The target is an IBR domain-containing protein from Dikarya, the group that includes yeasts and mushrooms. Its sequence, which may be one domain of the full protein, is: MSAASVEVNDGVFCAEHLREVCDDCNADFREENDSFYGFDTAERDPIICPPTSLNGDGAYECKKHHNWTCIQCFSWKKQIVKARRAAKETGT

The binder is an antibody Fv, a heavy variable domain paired with a light one, and its starting sequence is: VH: QVQLQQSGAEVKKPGESLKISCEASGYDFDDYQIGWVRQMPGKGLEWMGIIDAYADYIRYSPPFQGQVTITADRSITTAYLEWSSLKASDTAMYYCARLFFYRGNFVFDPWGQGTLVTVSS VL: DIQMTQSPDSLAVSLGERATINCESSQTLFSELRQSNLLAWYQQKPGQPPKLLISWASTRASGVPDRFSGSGSGTSFTLTISSLQAEDVAVYYCQQTLKIPFTFGQGTRLEIK

The predicted pose of the binder on its target:
């Protein structure tokens, strides 16, 4: 069963709350987001979607820079790698 | 232009060690993974494993786990495939290839030119 | 692991005729989240490295002639060359990229009859 999801610059989040793992939506998109960058699944903390707004073309822009491809606000691979490293360290 | 340049052909004896290289250029090495593929003489392609050098993420296909070591050096944008003790059955062509992402689609593009490894007594 | 089986192992086709190569996976390659099949086709000409032909089962890579087409879904996929040219002599491989290990089919050798 797929919870409703949206893409914010290729990151996948619940549609209602923009969370990668959302208890309210019973959703967990960590596998999808890891696999987008060629990683297998990890028990990592969720990545964080910054404040966004939906533009006239249906793309999510960061609120800080009004940019739907913002490298600074939408650095999902960086967040994923950091969270995966953190999970690995606590598991040792 | 995106390129993968592999090290030259090798002729080795059983029991010797070997490390072959795959130097990437024309793209941000930290953005994509490098995979290694074996092709034994007259045979098909076998996926050996993959490395994400930025993430220190390495995965092997089961037949190759413990048989080879995949590493990388981000400072010179180079991936490596290494054997501690070669066997005659390691005689093959070895390719590296970049795992290219496009909206969740994974494909190997481009490929290196290949490194022929011959192991014989 | 996902097993990939191609058929036939080899075929010979006359110039200008249609060539058909099949690939079957042991599991569905359809990703529900991406609404697409994670299946690629590669061409390997004699003495050369493999070259990407098709991604997502049916999308031609840049520079690939339109005589090459891919089709299929789920577990059954087909590569078709609509009018065989001399330069199409090669071994063709399917590969799944849904799950590590990213397994290849055993290859199909295409020759001119």
């Amino acid at each position: 069963m797929s919870a409703a999801s949206v893409e914010v610059n290729d990151g996948v989040f619940c549609a209602e709350h923009l969370r990668e793992v959302c208890d309210d939506c019973n959703a967990d998109f960590r596998e999808e987001n890891d696999s987008f960058y060629g990683f297998d699944t990890a028990e990592r903390d969720p990545i964080i979607c910054p404040p966004t707004s939906l533009n006239g073309d249906g793309a999510y822009e960061c609120k800080k820079h009004h940019n739907w491809t913002c490298i600074q606000c939408f650095s999902w691979k960086k967040q994923i790698v950091k969270a995966r490293r953190a999970a690995k360290e606590t598991g040792t | 232009q995106v390129q993968l340049q592999q090290s030259g052909a090798e002729v080795k004896k059983p029991g010797e060690s070997l490390k072959i290289s795959c130097e990437a250029s024309g793209y941000d090495f930290d953005d994509y993974q490098i995979g290694w593929v074996r092709q034994m003489p007259g045979k098909g392609l076998e996926w050996m494993g993959i490395i994400d050098a930025y993430a220190d993420y390495i995965r092997y296909s089961p037949p190759f786990q413990g048989q080879v070591t995949i590493t990388a050096d981000r400072s010179i944008t180079t991936a490596y495939l290494e054997w501690s003790s070669l066997k005659a059955s390691d005689t093959a062509m070895y390719y590296c290839a970049r795992l290219f992402f496009y909206r969740g689609n994974f494909v190997f593009d481009p490929w290196g030119q290949g490194t022929l490894v011959t192991v014989s007594s | 692991d996902i097993q990939m089986t191609q058929s036939p192992d080899s075929l010979a086709v006359s110039l200008g005729e249609r060539a058909t190569i099949n690939c079957e996976s042991s599991q569905t390659l359809f990703s529900e989240l991406r609404q697409s099949n994670l299946l690629a086709w590669y061409q390997q000409k004699p003495g050369q490295p493999p070259k990407l032909l098709i991604s997502w089962a049916s999308t031609r890579a840049s520079g690939v002639p339109d005589r090459f087409s891919g089709s299929g879904s789920g577990t059954s996929f087909t590569l078709t060359i609509s009018s065989l040219q001399a330069e199409d002599v090669a071994v063709y491989y399917c590969q799944q990229t849904l799950k590590i290990p990213f397994t290849f089919g055993q290859g199909t050798r295409l020759e001119i009859k």

Residues are numbered sequentially along each chain as shown, not by an antibody numbering scheme. Structures and binding changes alike are computed, by a model that scores interfaces it has itself predicted; nothing here is measured.

The site combines a helical stretch around the target's Glu32 to Tyr37, a loop through Gly38, Phe39 and Asp40, and a second helix carrying Lys77, Lys78, Val81, Arg84 and Arg85. It therefore offers aromatic surface flanked by both positive and negative charge. In the starting model, heavy CDR-H1 and CDR-H2 cover the loop and second helix: heavy Asp52 forms a salt bridge with the target's Lys77, and heavy Arg59 forms one with its Asp40. Heavy Phe101 and Phe106, in CDR-H3, pack against the aromatic residues, while light Leu33 and Arg34, in CDR-L1, reach Glu32 and Ser35.

The first candidate carries two CDR-H2 mutations, heavy Tyr54 to Leu and heavy Tyr57 to Asn. It is predicted to bind far worse, so the starting design remains the best design so far. Heavy Tyr54 packs on the target's Lys78 and Val81, and its backbone hydrogen-bonds to Arg85. Heavy Tyr57 packs on Phe39 and Asp40, and its side chain hydrogen-bonds to the backbone of Gly38 and Asp40. With both changed, the model finds no placement it trusts, so there are no new contacts to read. Losing two aromatic rings at once may be the cause, but the pair cannot be separated here.

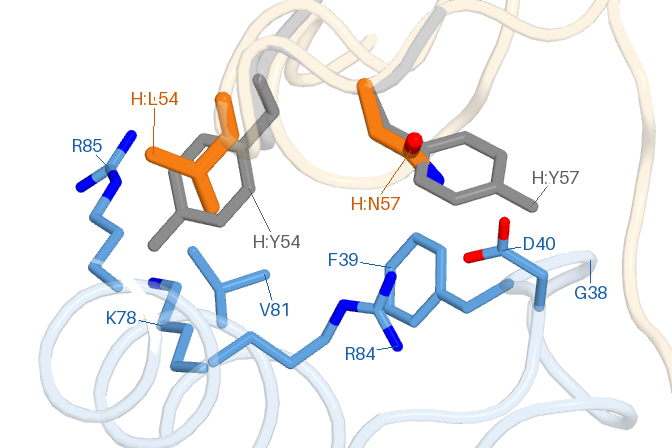
Heavy Tyr54 to Leu and heavy Tyr57 to Asn (old side chains gray, new ones orange), near the target's Phe39, Asp40, Lys78 and Val81 (blue). These views use one predicted model apiece and draw its polar contacts as dashes; the discussion ignores those that don't recur across predictions.

The second candidate changes CDR-H3, with heavy Phe106 to Trp. It is predicted to bind worse and is not kept. Phe106 packs on the target's Phe36, Tyr37 and Gly38. Tryptophan is also aromatic but larger, and no reliable pose emerges for it; perhaps the space beside these residues is too tight for the extra bulk.

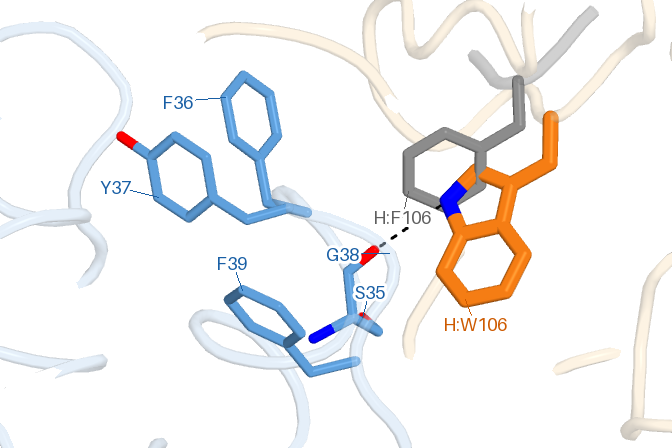
Heavy Phe106 to Trp, near the target's Phe36, Tyr37 and Gly38.

Next comes heavy Ala55 to Val, in CDR-H2. This candidate is predicted to bind far worse, and the best design so far is unchanged. The small alanine packs on the target's Phe39 and Val81. Valine adds only a little nonpolar bulk, yet the model can no longer place the interface with confidence. A likely reading is that the alanine sits close to the target, with little room for anything larger.

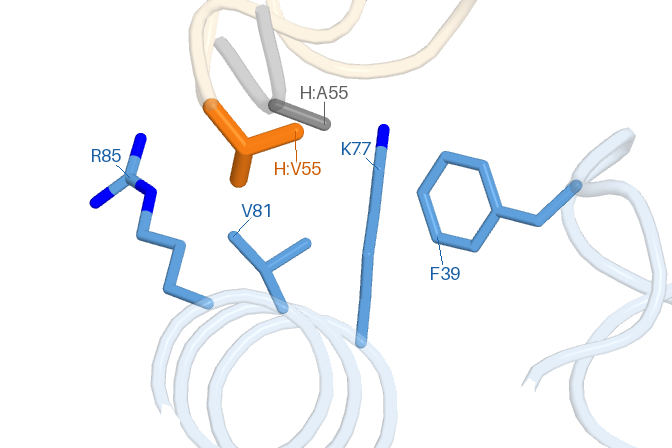
Heavy Ala55 to Val, near the target's Phe39 and Val81.

Heavy Tyr57 to Arg returns to a position already seen, this time alone. The prediction is again far worse binding, and the mutation is dropped. The tyrosine combines packing on the target's Phe39 and Asp40 with side-chain hydrogen bonds to the backbone of Gly38 and Asp40. Arginine could in principle pair with the negative Asp40, but the model offers no dependable pose. Like asparagine in the first candidate, arginine lacks an aromatic ring, which may be what this spot needs.

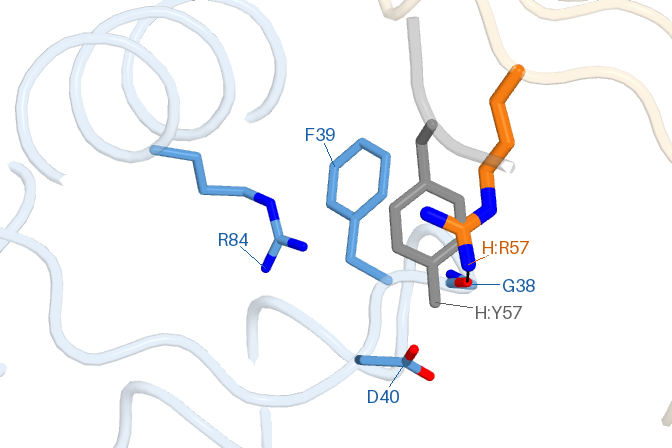
Heavy Tyr57 to Arg, near the target's Gly38, Phe39, Asp40 and Arg84.

Two CDR-H3 mutations arrive together in the next candidate: heavy Phe101 to Tyr and heavy Phe106 to His. It is predicted to bind better, and both are carried forward in a new best design so far. Residue 101 packed on the target's Tyr37 alone; as tyrosine it packs on Phe36 as well. Residue 106 gives up Tyr37 and Gly38 and keeps only Phe36. Elsewhere in the loop, the backbones of heavy Arg103 and Gly104 now hydrogen-bond to the target's Asp10, and Arg103 packs on Trp68. The gain may come from this wider reach, though the two mutations cannot be credited separately.

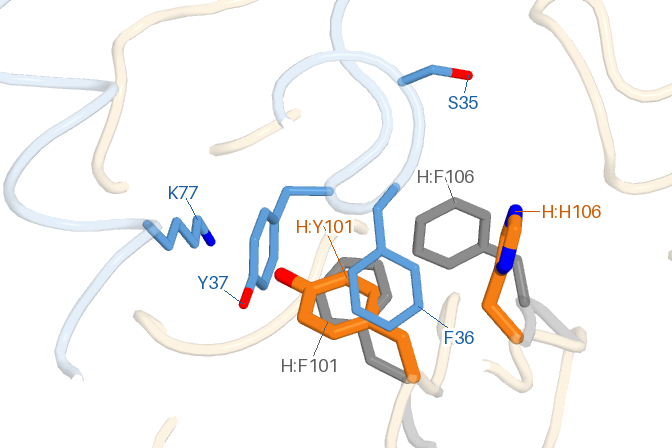
Heavy Phe101 to Tyr and heavy Phe106 to His, near the target's Phe36 and Tyr37, with the old binder laid onto the new pose.

On that background, a candidate pairs heavy Asp52 to Val, in CDR-H2, with heavy Arg103 to Tyr, in CDR-H3. It is predicted to bind far worse, and neither mutation is kept. Asp52 packs on the target's Phe39 and forms a salt bridge with Lys77; Arg103 contributes its backbone hydrogen bond to Asp10 and its packing on Trp68. The new pose is too uncertain to show what replaces them. Valine has no charge to offer Lys77, which is a plausible reason, but this test alone does not isolate it.

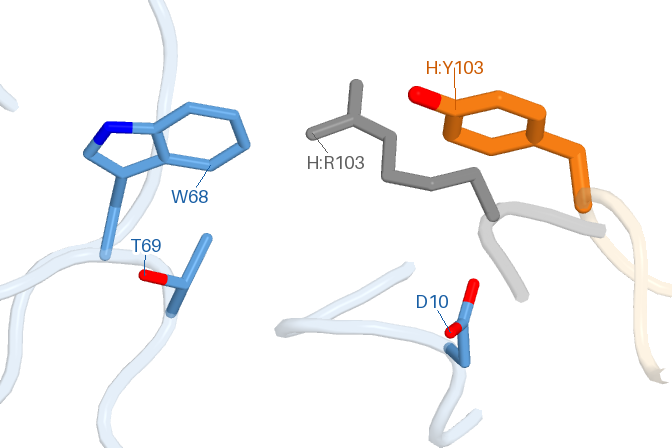
Heavy Arg103 to Tyr, near the target's Asp10, Trp68 and Thr69.

The following candidate has heavy Leu99 to Lys and heavy Tyr102 to Phe, both in CDR-H3. It is predicted to bind worse, so the best design so far stands. Neither residue does much directly: position 99 only grazes the target's Gly38 before and after, while 102 goes from slight contact with Asp10, Phe36 and Thr69 to slight contact with Phe36 alone. The clearer losses lie elsewhere. Heavy Gly104 and light Arg34 both lose their hydrogen bonds to Asp10, and heavy Tyr54 no longer packs on Lys78. The weaker hold on Asp10 may matter, but the contacts do not show which mutation causes it.

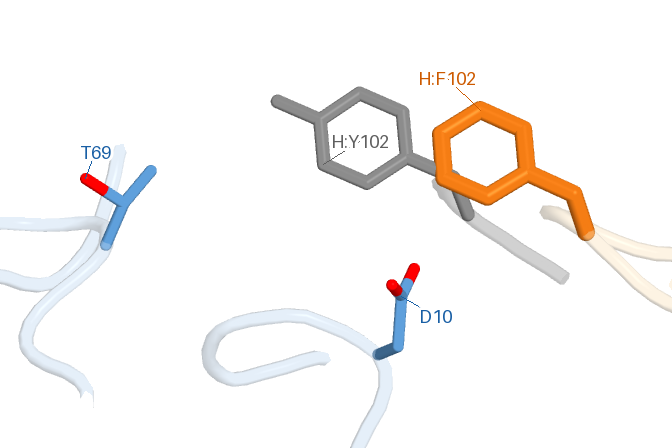
Heavy Tyr102 to Phe, near the target's Asp10 and Thr69.

Heavy Ala55 to Leu tests a still larger side chain in CDR-H2. The candidate is predicted to bind far worse and is set aside. As with valine, alanine's packing on the target's Phe39 and Val81 gives way to an interface the model cannot settle. Both results fit the idea that space is short here.

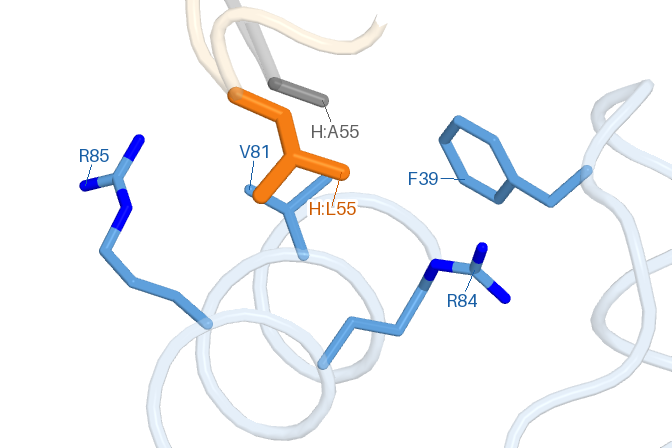
Heavy Ala55 to Leu, near the target's Phe39, Val81, Arg84 and Arg85.

Another candidate joins heavy Tyr54 to Trp, in CDR-H2, with light Arg34 to Phe, in CDR-L1. It is predicted to bind far worse, and both mutations are dropped. In the best design so far, light Arg34 forms salt bridges with the target's Glu7 and Glu32, hydrogen-bonds through its side chain to the backbone of Asp10, and packs on Val12, Glu32 and Phe36. No trustworthy pose follows the change. Phenylalanine cannot pair with the two glutamates, which probably hurts, although the tryptophan may contribute too.

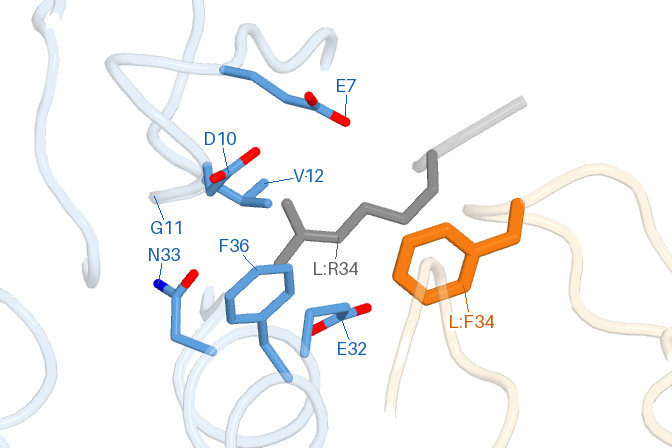
Light Arg34 to Phe, near the target's Glu7, Asp10, Val12, Glu32 and Phe36.

Light Arg34 to Asn then tests that position by itself. This candidate is predicted to bind worse, and arginine stays. The pose shifts, and Asn34 has no lasting contact with the target. Heavy Arg103 picks up a salt bridge with Glu7, but loses its backbone bond to Asp10 and its packing on Trp68. Asparagine is polar but uncharged and shorter, so it likely cannot replace arginine's pairing with the glutamates.

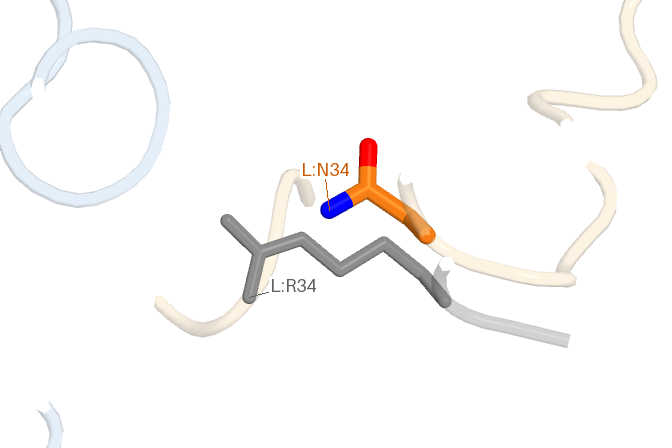
Light Arg34 to Asn, with the old binder laid onto the new pose; no target residue is close enough to be drawn.

Light Arg34 to Ala comes next, together with light Lys99 to Thr in CDR-L3. The prediction is worse binding, leaving the best design so far in place. Neither new residue keeps a steady contact with the target. Lys99 only brushed Ser35 beforehand, so the larger visible loss is at 34, where alanine has no charge for Glu7 or Glu32. Heavy Arg103 again loses its contacts with Asp10 and Trp68.

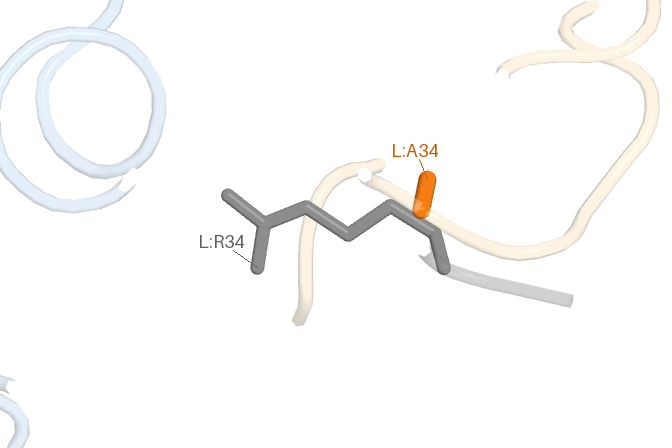
Light Arg34 to Ala, with the old binder laid onto the new pose; no target residue is close enough to be drawn.

A CDR-H3 pair follows, heavy Arg103 to Tyr and heavy Gly104 to Arg. The candidate is predicted to bind about as well as the best design so far, which is left unchanged. Tyr103 preserves both the backbone hydrogen bond to the target's Asp10 and the packing on Trp68. Arg104 keeps its own backbone bond to Asp10 and adds a salt bridge with Glu7. Heavy Gln33, however, loses its contacts with Gly38, which may offset the addition.

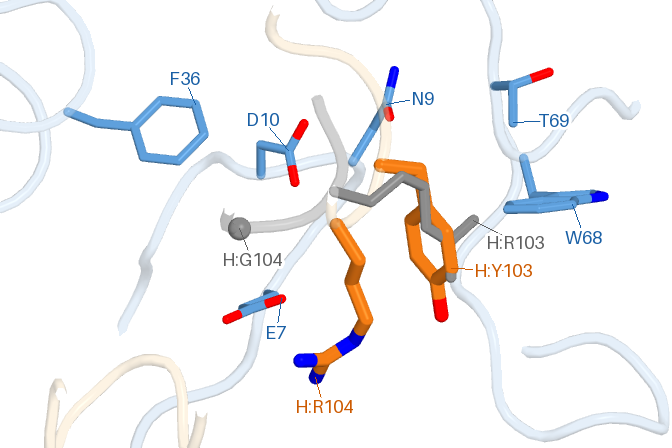
Heavy Arg103 to Tyr and heavy Gly104 to Arg, near the target's Glu7, Asp10, Trp68 and Thr69.

In CDR-H1, heavy Asp31 to Tyr and heavy Gln33 to Met are tried together. Predicted binding is again about the same, and neither is carried forward. Tyr31 keeps the backbone hydrogen bond to the target's Lys77 and adds packing on it. Met33 gives up glutamine's side-chain hydrogen bonds to the backbone of Tyr37 and Gly38, but packs on Gly38 and Phe39. Nonpolar contact seems to make up for the lost polar contact.

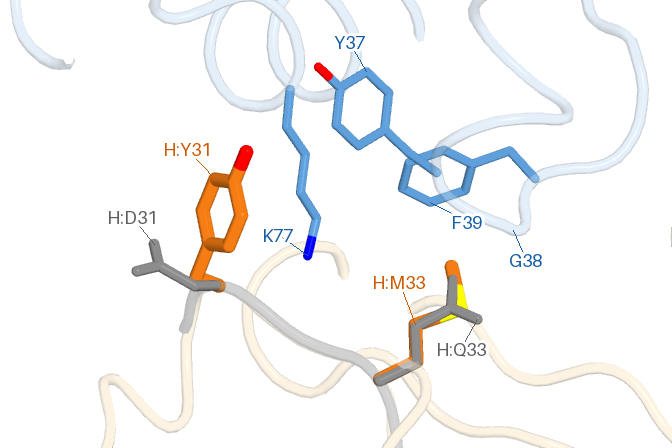
Heavy Asp31 to Tyr and heavy Gln33 to Met, near the target's Tyr37, Gly38, Phe39 and Lys77.

Heavy Tyr54 to Gly strips a CDR-H2 side chain down to a hydrogen. This candidate, too, is predicted to bind about equally well, and the tyrosine is retained. Packing on the target's Lys78 and Val81 disappears, while the backbone hydrogen bond to Arg85 remains. The side chain itself therefore seems to add little.

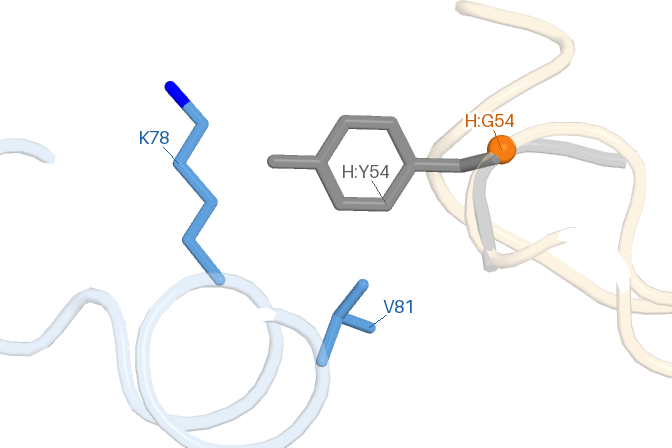
Heavy Tyr54 to Gly, near the target's Lys78 and Val81.

Light Leu33 to Ile is a subtle mutation in CDR-L1, between side chains of the same size. It is predicted to bind better, and isoleucine joins the best design so far. Leucine packs on the target's Phe29 and Glu32; isoleucine keeps both and adds Val12. Light Ile100 loses its packing on Gly38 and Phe39, so the gain is not free, but the differently branched side chain may suit this nonpolar patch better.

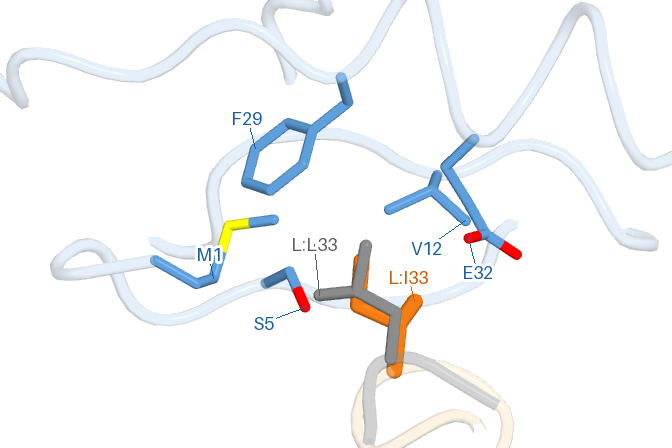
Light Leu33 to Ile, near the target's Val12, Phe29 and Glu32.

The next candidate combines two CDR-H3 mutations, heavy Tyr101 to Leu and heavy Arg103 to Gln. It is predicted to bind worse and is not kept. Leu101 still packs on the target's Phe36 and Tyr37 but loses the tyrosine's hydrogen bond to Lys77, which a nonpolar side chain cannot make. Gln103 keeps the backbone bond to Asp10 but not the packing on Trp68. Either loss could contribute.

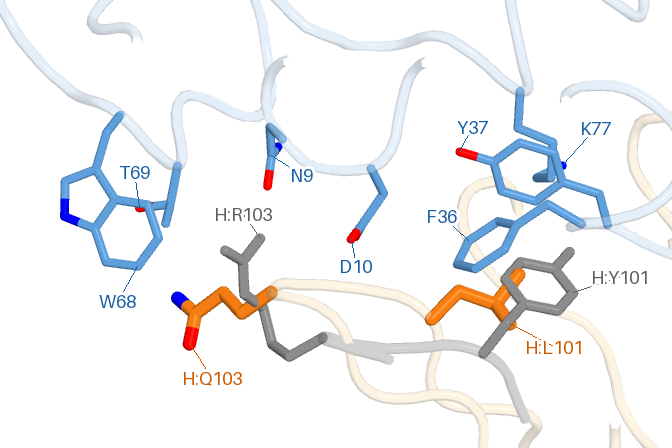
Heavy Tyr101 to Leu and heavy Arg103 to Gln, near the target's Asp10, Phe36, Tyr37, Trp68 and Lys77.

Heavy Arg59 to Tyr, in CDR-H2, is paired with light Ser31 to Lys, in CDR-L1. The candidate is predicted to bind better, and both mutations are carried forward. Arg59 had a salt bridge with the target's Asp40 but also sat near the like-charged Arg84; Tyr59 only lightly touches Asp40. Ser31 made just slight contact with Glu32, whereas Lys31 packs on it, forms a salt bridge with it and hydrogen-bonds to Ser35. The new charge pairing is a likely contributor, though relief from Arg84 could also help.

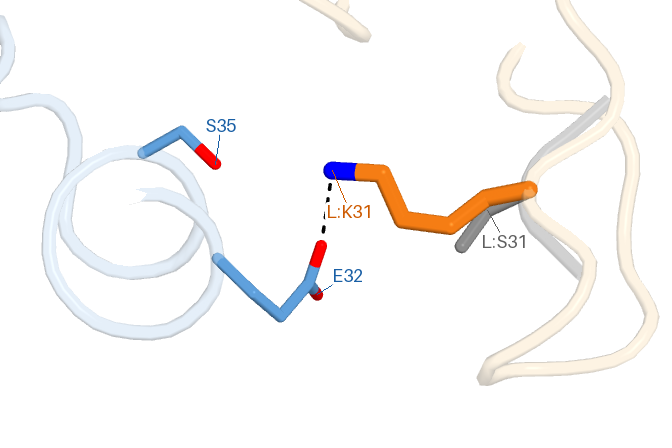
Light Ser31 to Lys, near the target's Glu32 and Ser35.

This last candidate is the overall best. It differs from the start by heavy Phe101 to Tyr, Phe106 to His and Arg59 to Tyr, and by light Leu33 to Ile and Ser31 to Lys. It is predicted to bind far better than the starting design, with moderate confidence in its modelled interface. Its sequence is: VH: QVQLQQSGAEVKKPGESLKISCEASGYDFDDYQIGWVRQMPGKGLEWMGIIDAYADYIYYSPPFQGQVTITADRSITTAYLEWSSLKASDTAMYYCARLFYYRGNHVFDPWGQGTLVTVSS VL: DIQMTQSPDSLAVSLGERATINCESSQTLFKEIRQSNLLAWYQQKPGQPPKLLISWASTRASGVPDRFSGSGSGTSFTLTISSLQAEDVAVYYCQQTLKIPFTFGQGTRLEIK

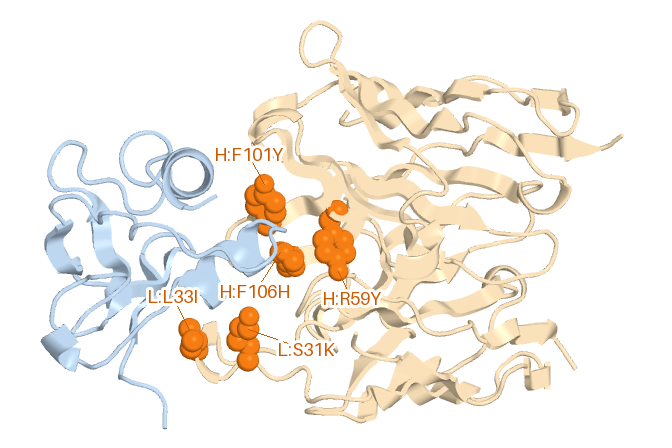
The whole final complex, with the target in pale blue, the binder in pale orange and the side chains that differ from the start as orange spheres.

What this target wants from a binder, as far as the predictions go, is close-fitting CDR-H2 contact on one side and positive charge from CDR-L1 on the other. At heavy 55 they favor a small alanine and warn against valine or leucine. At heavy 57 they favor tyrosine: arginine alone fails, and asparagine fails alongside another change. Heavy 54 tolerates even glycine, so its backbone contact appears to matter more than its side chain. Heavy Asp52 is worth keeping opposite the target's Lys77, though its only test came with a second mutation.

In CDR-H3, tyrosine at 101 and histidine at 106 are favored as a pair, while tryptophan at 106 looks too large. Heavy 103 appears more tolerant, since tyrosine there is neutral when paired with arginine at 104. In CDR-L1, light Arg34 faces the target's Glu7 and Glu32, and every replacement tried, whether alone or in a pair, is predicted to weaken binding. Isoleucine at 33 suits the nearby nonpolar surface, and lysine at 31 suits Glu32, with the caution that it was tested together with the change at heavy 59. Overall, the predictions favor keeping positive charge near the glutamates, keeping negative charge near Lys77, and avoiding added bulk where CDR-H2 meets Phe39 and Val81.